Engineer: The target is a response regulatory domain-containing protein from Colwelliaceae: MTETANVAQRASNNLILLIDDQPIFLKAIAALLEELGYRVTPTSCPMEAIQFFKEKSYFLVLCDLYMSSLSGYKLLTRFNHDKPEQVCCLMTGAELDEPLLKKTLRLNNVKGYIKKPIKFEELDRLLANIKKQQLSV

The starting design is a 71-residue minibinder: SEMYRLKLKAMTPEQKAIMVMLERGISDEEIGEVVREFRERLKAATTEEGLREVLAYYERQVEENEELLRQ

Predicted complex (target, then binder):
């Protein structure tokens, strides 16, 4: 890998893969992240998400927990297997005592979660913590 | 800046409005029209006072949609 390739990879470090099966809500979250200075790759389809995940590395994969065709747990389990270094977080309306939420939070690639509706202070704090974790290695 | 923070704060009630409208079974097209109106108001606001008025407008729209659900 050349220094030019490393610069290109760092330039993509503001890239977020955003996965949610509610298209209108997906647009709302994407807009918030873009205002925070991120480039967003939104998708409402888990198979498309798998393809996008193969093609690029992301600063963060932000994934809804409850989706109709494939749960966030199953999707993030696959991502953990395929690229265990890729940092992922959940977004969800679920309460913390929900069994699927607890199970998903135990995945090694899941570094945090945020509850819907997403408040900017909480999102900003989450993103800052993710950035610190990546820099401290 | 405070303008930037107020703009970002407006997106929370927008999300709640979307969630309420989805619960009511309102179509994606109609929800999109409401979101477009929210965003146009956000773009037009050039002062802190204007952005606070946009926040109040968003919050009122959420309350009205919740009230209609109870009818």
């Amino acid at each position: 890998m050349t220094e030019t390739a490393n610069v290109a990879q760092r330039a993509s470090n503001n890239l977020i893969l955003l996965i949610d099966d509610q298209p209108i809500f997906l647009k709302a979250i994407a807009a918030l992240l873009e205002e925070l200075g991120y480039r967003v790759t939104p998708t409402s389809c888990p198979m498309e998400a798998i393809q996008f995940f193969k093609e690029k590395s992301y600063f963060l994969v932000l994934c809804d927990l409850y989706m109709s065709s494939l749960s966030g747990y199953k999707l993030l389990t696959r991502f953990n297997h395929d690229k265990p270094e890729q940092v992922c977080c959940l977004m969800t309306g679920a309460e913390l005592d929900e069994p699927l939420l607890k199970k998903t939070l135990r995945l090694n690639n899941v570094k945090g979660y945020i509850k819907k509706p997403i408040k900017f202070e909480e999102l900003d704090r989450l993103l800052a913590n993710i950035k610190k974790q990546q820099l401290s290695v | 800046s405070e303008m930037y923070r107020l703009k970002l704060k407006a997106m929370t009630p927008e999300q709640k409005a979307i969630m309420v409208m989805l619960e009511r079974g309102i179509s994606d097209e109609e929800i999109g029209e409401v979101v477009r109106e929210f965003r146009e108001r956000l773009k037009a606001a050039t002062t802190e006072e204007g952005l606070r008025e946009v926040l109040a407008y968003y919050e009122r729209q959420v309350e009205e949609n919740e009230e209609l659900l109870r009818q």

Where do they meet?

Analyst: The binder's first helix lies across a hydrophobic patch that includes target Ile24, Phe25, Leu32 and Phe120, with acidic Glu35 alongside. All structures and outcomes here are computed, not measured.

Engineer: The first candidate is R5S+K7P+V35R. Is it likely to make the binder stickier?

Analyst: Binder Arg5 rests on target Phe120, Lys7 pairs with target Glu35, and Val35 has no lasting contact. It is predicted to be far less sticky, with no reliable pose. Proline may disrupt the first helix, though no edit is isolated.

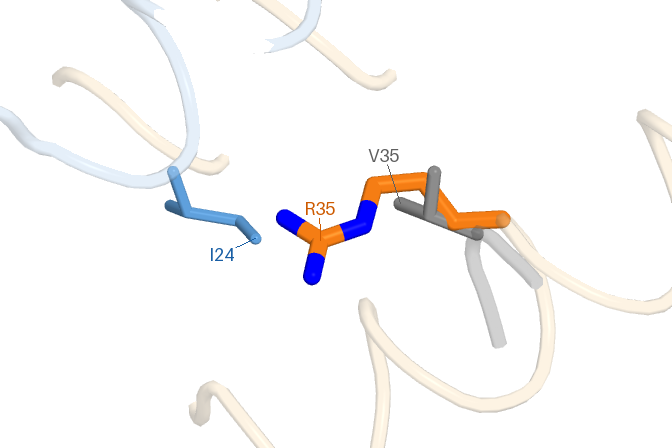
V35R overlaid on the earlier pose near target Ile24, with the old side chain gray, the new one orange and the target blue. Each close-up shows one of several predicted models, with close polar atoms joined by dashes; only those that persist from model to model count as bonds in the text.

Engineer: Can Y4H+I18L+L22F be regarded as beneficial for engaging the target?

Analyst: Binder Tyr4 hydrogen-bonds to target Glu35's backbone, Ile18 touches target Phe25, and Leu22 meets target Gln22 and Ile24. The set is predicted to be very detrimental. His4 keeps the bond, but Leu18 moves to target Ile24 and Phe22 retains only target Gln22. Binder Gln15 also leaves target Phe25, suggesting a poorer hydrophobic fit.

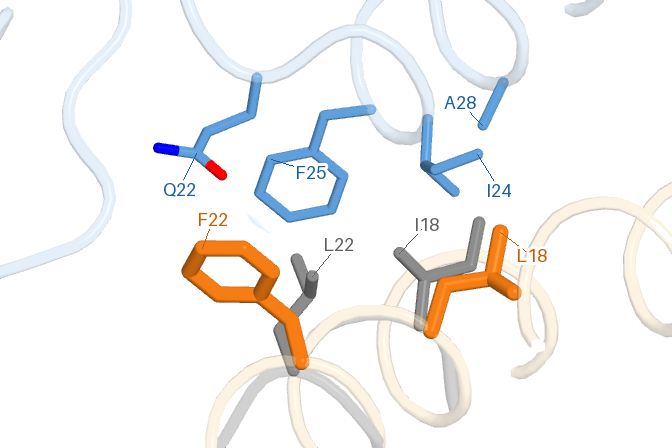
I18L+L22F beside target Gln22, Ile24, Phe25 and Ala28.

Engineer: Does E14L+V35R strengthen or weaken the complex?

Analyst: Binder Glu14 only grazes target Ala28, and Val35 has no regular partner. The pair strengthens the modelled complex and gives the best design so far. The pose shifts: Leu14 meets target Leu32, while Arg35 touches target Ala31 and forms salt bridges with target Glu34 and Glu35. Binder Tyr4 and Leu8 move to target Asp124 and Glu121, respectively. Both hydrophobic packing and charge pairing plausibly help, so the first candidate probably suffers from its other edits.

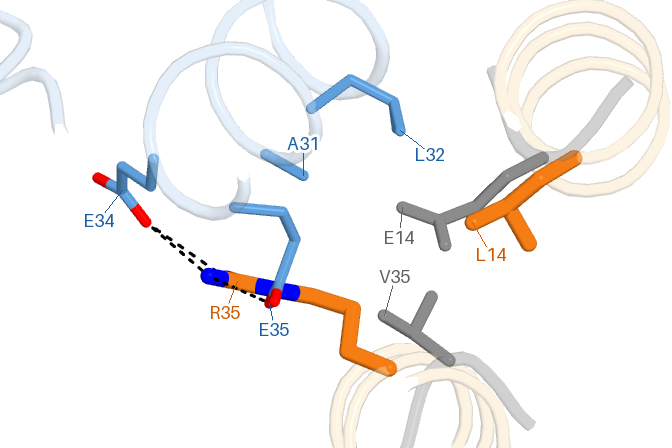
E14L+V35R by target Ala31, Leu32, Glu34 and Glu35, with the old binder overlaid on the new pose.

Engineer: Is it a worse binder after Y4R+R5S+M19E?

Analyst: Binder Tyr4 hydrogen-bonds to target Asp124, Arg5 brushes target Glu121, and Met19 covers target Ile24, Phe25 and Ala28. It is predicted to bind better, so these edits stay. Arg4 forms a salt bridge with target Asp124, Ser5 hydrogen-bonds to target Glu121, and binder Leu8 regains target Phe120. Those gains may outweigh losing target Phe25 at position 19 and binder Thr12's bond to the target backbone.

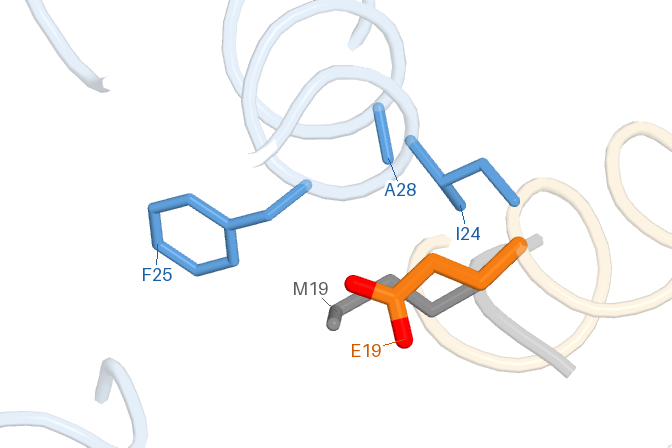
M19E beside target Ile24, Phe25 and Ala28.

Engineer: Is S5G+E23I+R39S an upgrade over the best design so far?

Analyst: Binder Ser5 bonds to target Glu121, Glu23 touches target Ile24, and Arg39 pairs with target Glu35. It is a predicted downgrade. Ile23 keeps its contact, but Gly5 and Ser39 hardly reach their partners. The lost hydrogen bond and salt bridge are the likely cost.

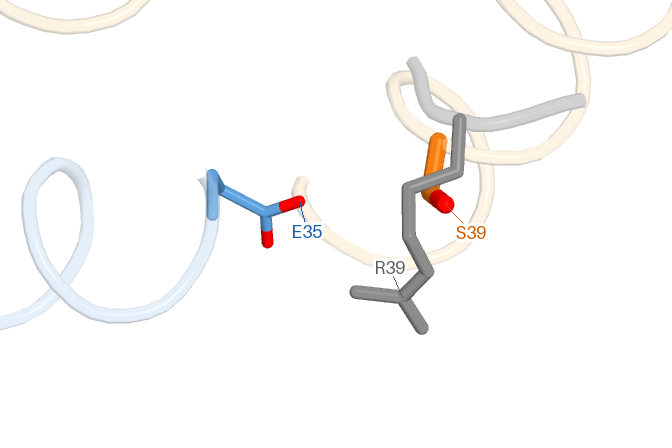
R39S beside target Glu35.

Engineer: Is A17L+R36K+E48P likely to make the binder stickier?

Analyst: None of these binder positions consistently touches the target. The candidate is predicted to be stickier and becomes the best design so far. The new residues make no lasting contacts either, so the interface does not explain the gain.

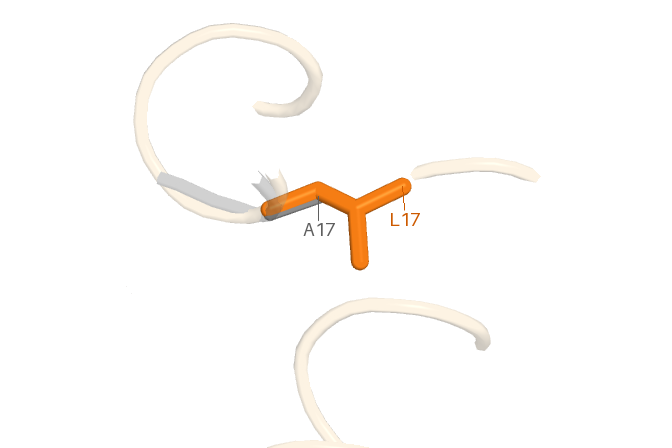
A17L, with no target residue close enough to draw.

Engineer: Can S5V+D28L+R35N be considered beneficial?

Analyst: Binder Ser5 bonds to target Glu121, and Asp28 pairs with target Lys27. Arg35 bridges target Glu34 and Glu35 and bonds to target Ala31's backbone. The prediction is strongly detrimental, with no dependable pose. Valine cannot make serine's hydrogen bond and the other edits remove charges, probably undoing several polar anchors at once.

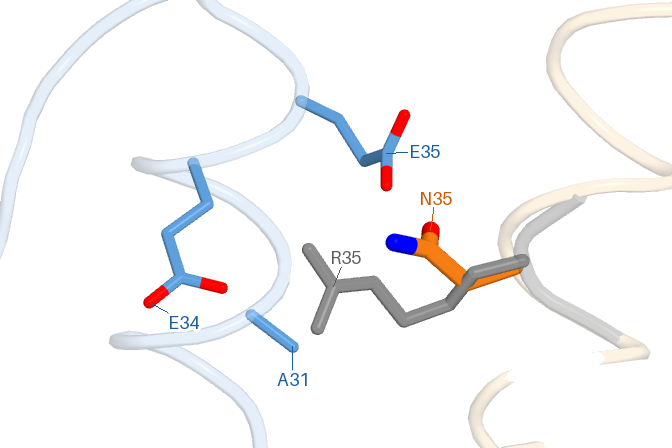
R35N overlaid on the earlier pose near target Ala31, Glu34 and Glu35.

Engineer: Does K9E+M11A+R35L strengthen or weaken the complex?

Analyst: Binder Lys9 touches target Glu121, Met11 nestles among target Leu32, Leu36 and Phe120, and Arg35 holds the target's two glutamates. The edits greatly weaken the modelled complex. In a shifted pose, Glu9 meets target Phe120, Ala11 keeps only target Leu32, and Leu35 moves to target Ile24, Lys27 and Ala28. Reduced hydrophobic filling and lost charge pairing probably both matter.

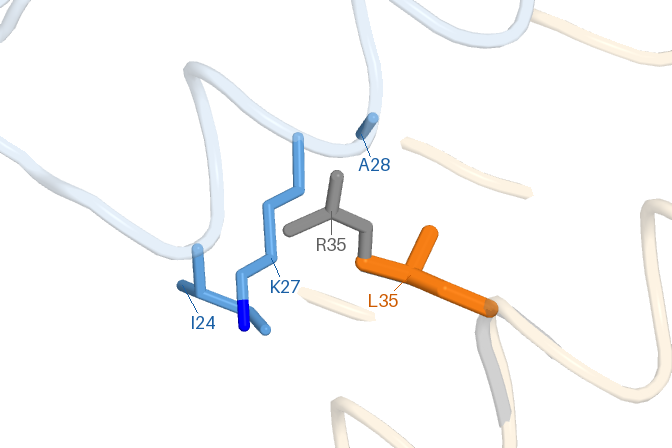
R35L by target Ile24, Lys27 and Ala28, with the old binder overlaid on the new pose.

Engineer: Is the binder worse after M11F+T12F+E19Q?

Analyst: Binder Met11 occupies that hydrophobic cluster, Thr12 skims target Ile118 and Phe120, and Glu19 lies against target Ile24 and Ala28. It is predicted to bind far worse, and its placement is uncertain. Two rigid aromatic rings may crowd a space that suits smaller or more flexible side chains.

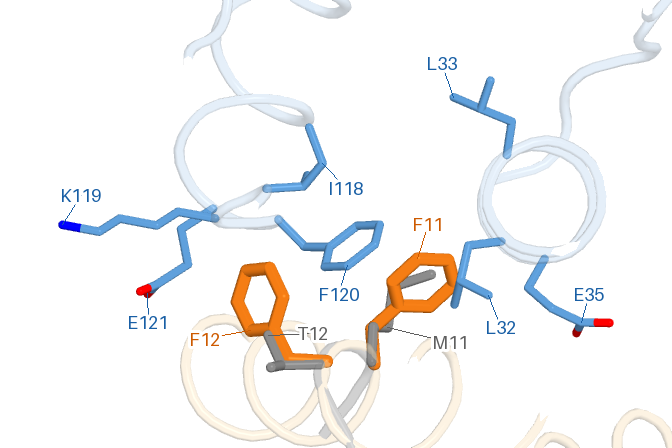
M11F+T12F overlaid on the earlier pose near target Leu32, Glu35, Ile118 and Phe120.

Engineer: Is L8P+T12A+R35T an upgrade?

Analyst: Binder Leu8 sits against target Phe120, Glu121 and Asp124, Thr12 makes glancing contact, and Arg35 supplies two salt bridges. It is a large predicted downgrade, without a trustworthy pose. Proline likely distorts the helix, while short, neutral threonine cannot replace arginine's charge.

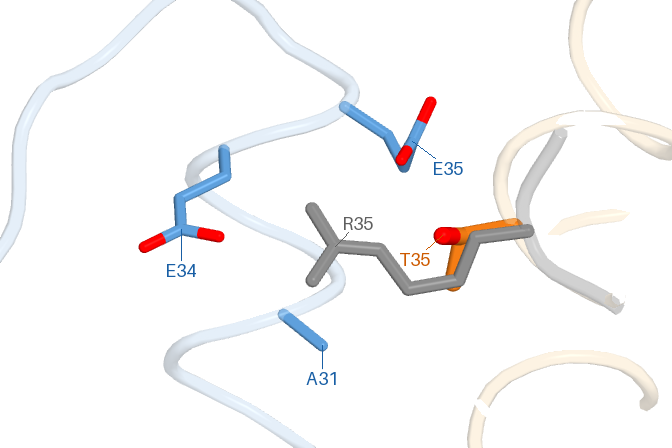
R35T overlaid on the earlier pose near target Ala31, Glu34 and Glu35.

Engineer: Is L14F+L22Q+R35K likely to make it stickier?

Analyst: Binder Leu14 touches target Leu32, Leu22 meets target Ile24 and Lys27, and Arg35 engages target Ala31, Glu34 and Glu35. It is expected to be far less sticky, and no clear pose emerges. Keeping the positive charge is not enough here. Lysine may miss arginine's broader hydrogen bonding, or replacing the leucines may spoil the packing.

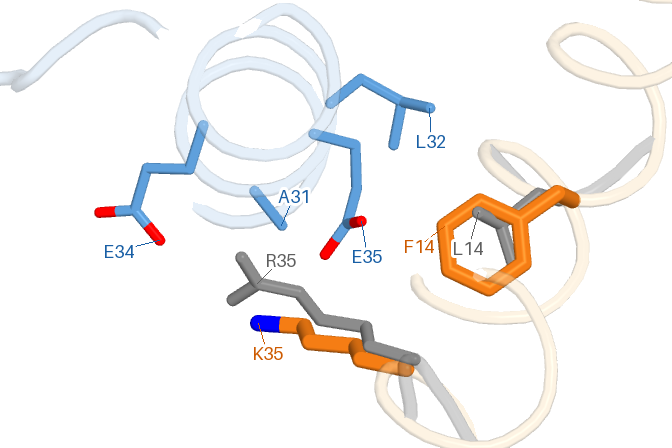
L14F+R35K overlaid on the earlier pose near target Ala31, Leu32, Glu34 and Glu35.

Engineer: Can E23V+R35L+R39Y be regarded as beneficial?

Analyst: Binder Glu23 touches target Ile24, while Arg35 and Arg39 share target Glu35, with Arg35 also reaching target Glu34. The set is computed to be highly detrimental. The pose shifts, leaving Val23 without a steady partner, Leu35 on target Lys27 and Ala28, and Tyr39 on target Ala31. Binder Arg4 and Ser5 lose their polar bonds too, suggesting that the second helix's arginines help position the whole binder.

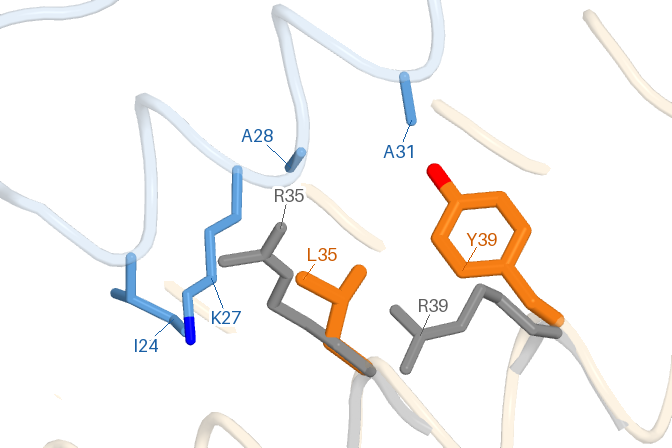
R35L+R39Y by target Ile24, Lys27, Ala28 and Ala31, with the old binder overlaid on the new pose.

Engineer: Does L8N+M11S+T12M strengthen or weaken the complex?

Analyst: Binder Leu8 and Met11 both press against target Phe120, which Thr12 just brushes. The predicted complex is much weaker, with no settled arrangement. Polar asparagine and serine probably cover this hydrophobic surface poorly, and methionine at position 12 does not compensate.

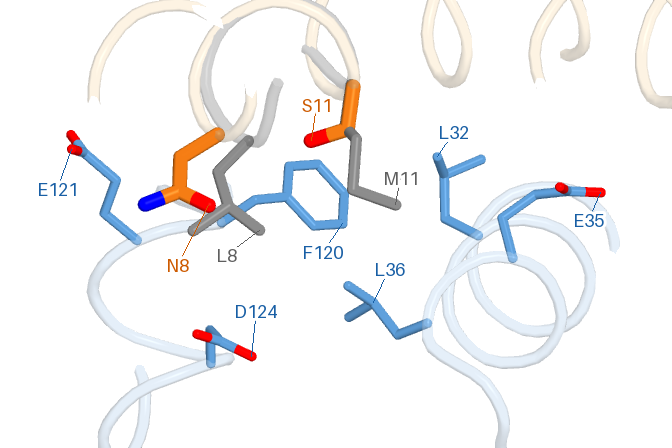
L8N+M11S overlaid on the earlier pose near target Leu32, Leu36, Phe120, Glu121 and Asp124.

Engineer: Is it a worse binder after K9N+M11R+R35V?

Analyst: Binder Lys9 touches target Glu121, Met11 meets target Leu32, Leu36 and Phe120, and Arg35 pairs with target Glu34 and Glu35. Predicted binding is far worse, with no reliable pose. Arg11 would likely push a charge into nonpolar surroundings, and Val35 cannot form salt bridges.

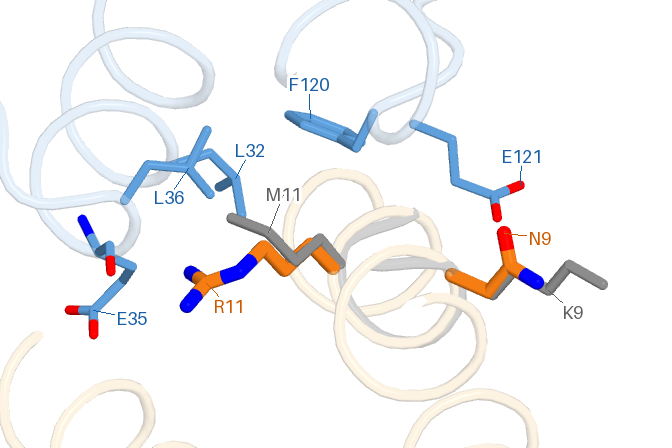
K9N+M11R overlaid on the earlier pose near target Leu32, Leu36, Phe120 and Glu121.

Engineer: Is R4W+L8H an upgrade over the best design so far?

Analyst: Binder Arg4 pairs with target Asp124, and Leu8 contacts target Phe120, Glu121 and Asp124. It is a steep predicted downgrade, and the new contacts are uncertain. Tryptophan gives up the salt bridge, while histidine is probably too polar or differently shaped to replace leucine.

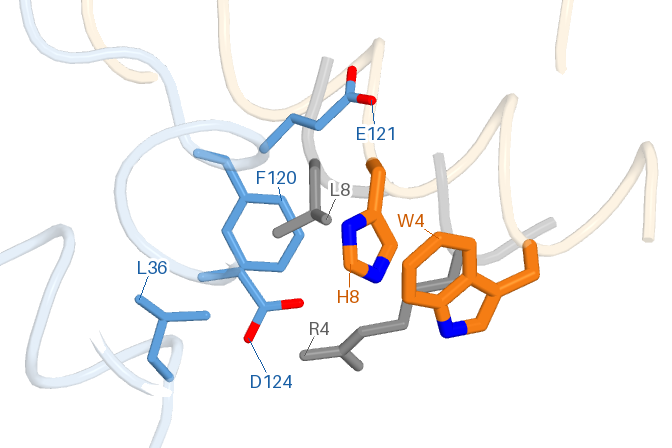
R4W+L8H near target Leu36, Phe120, Glu121 and Asp124.

Engineer: Is R4F+L8Y+L22E likely to make the binder stickier?

Analyst: Binder Arg4 and Leu8 hold those same contacts, and Leu22 lies against target Ile24 and Lys27. It is predicted to be far less sticky, with no convincing placement. Phe4 lacks the charge, Tyr8 may be too bulky, and Glu22 may suit target Ile24 poorly despite the nearby lysine.

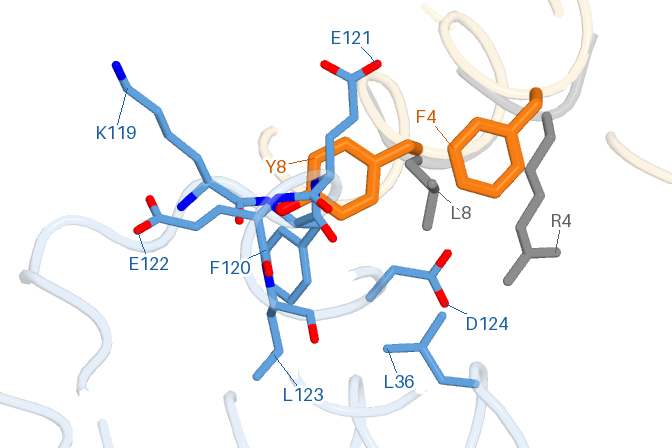
R4F+L8Y overlaid on the earlier pose near target Leu36, Phe120, Glu121 and Asp124.

Engineer: Which design is best overall?

Analyst: The one carrying E14L+V35R, Y4R+R5S+M19E and A17L+R36K+E48P. It is predicted to bind far better than the start, with a confidently modelled interface: SEMRSLKLKAMTPLQKLIEVMLERGISDEEIGEVRKEFRERLKAATTPEGLREVLAYYERQVEENEELLRQ

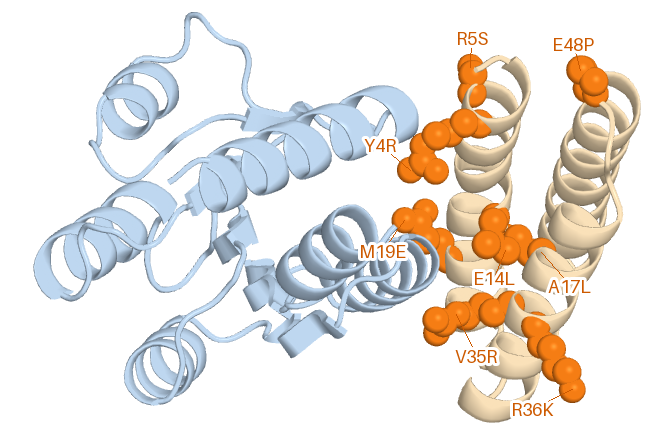
The final complex, with the target pale blue, the binder pale orange and side chains that differ from the start as orange spheres.

Engineer: What does this target want from a binder?

Analyst: The predictions favor medium-sized hydrophobic side chains along the first helix: binder Leu8, Met11 and Leu14 over target Leu32, Leu36 and Phe120, and binder Ile18 and Leu22 over target Ala28 and Ile24.

Around them, they favor complementary polar partners: binder Arg35 and Arg39 facing target Glu34 and Glu35, Arg4 facing target Asp124, Ser5 facing target Glu121, and Asp28 facing target Lys27.

They disfavor proline in the first helix, aromatic or polar replacements at binder positions 8, 11 and 22, shrinking Met11, and removing those arginines. Because the edits come in groups, this overall pattern is better supported than any single residue's contribution.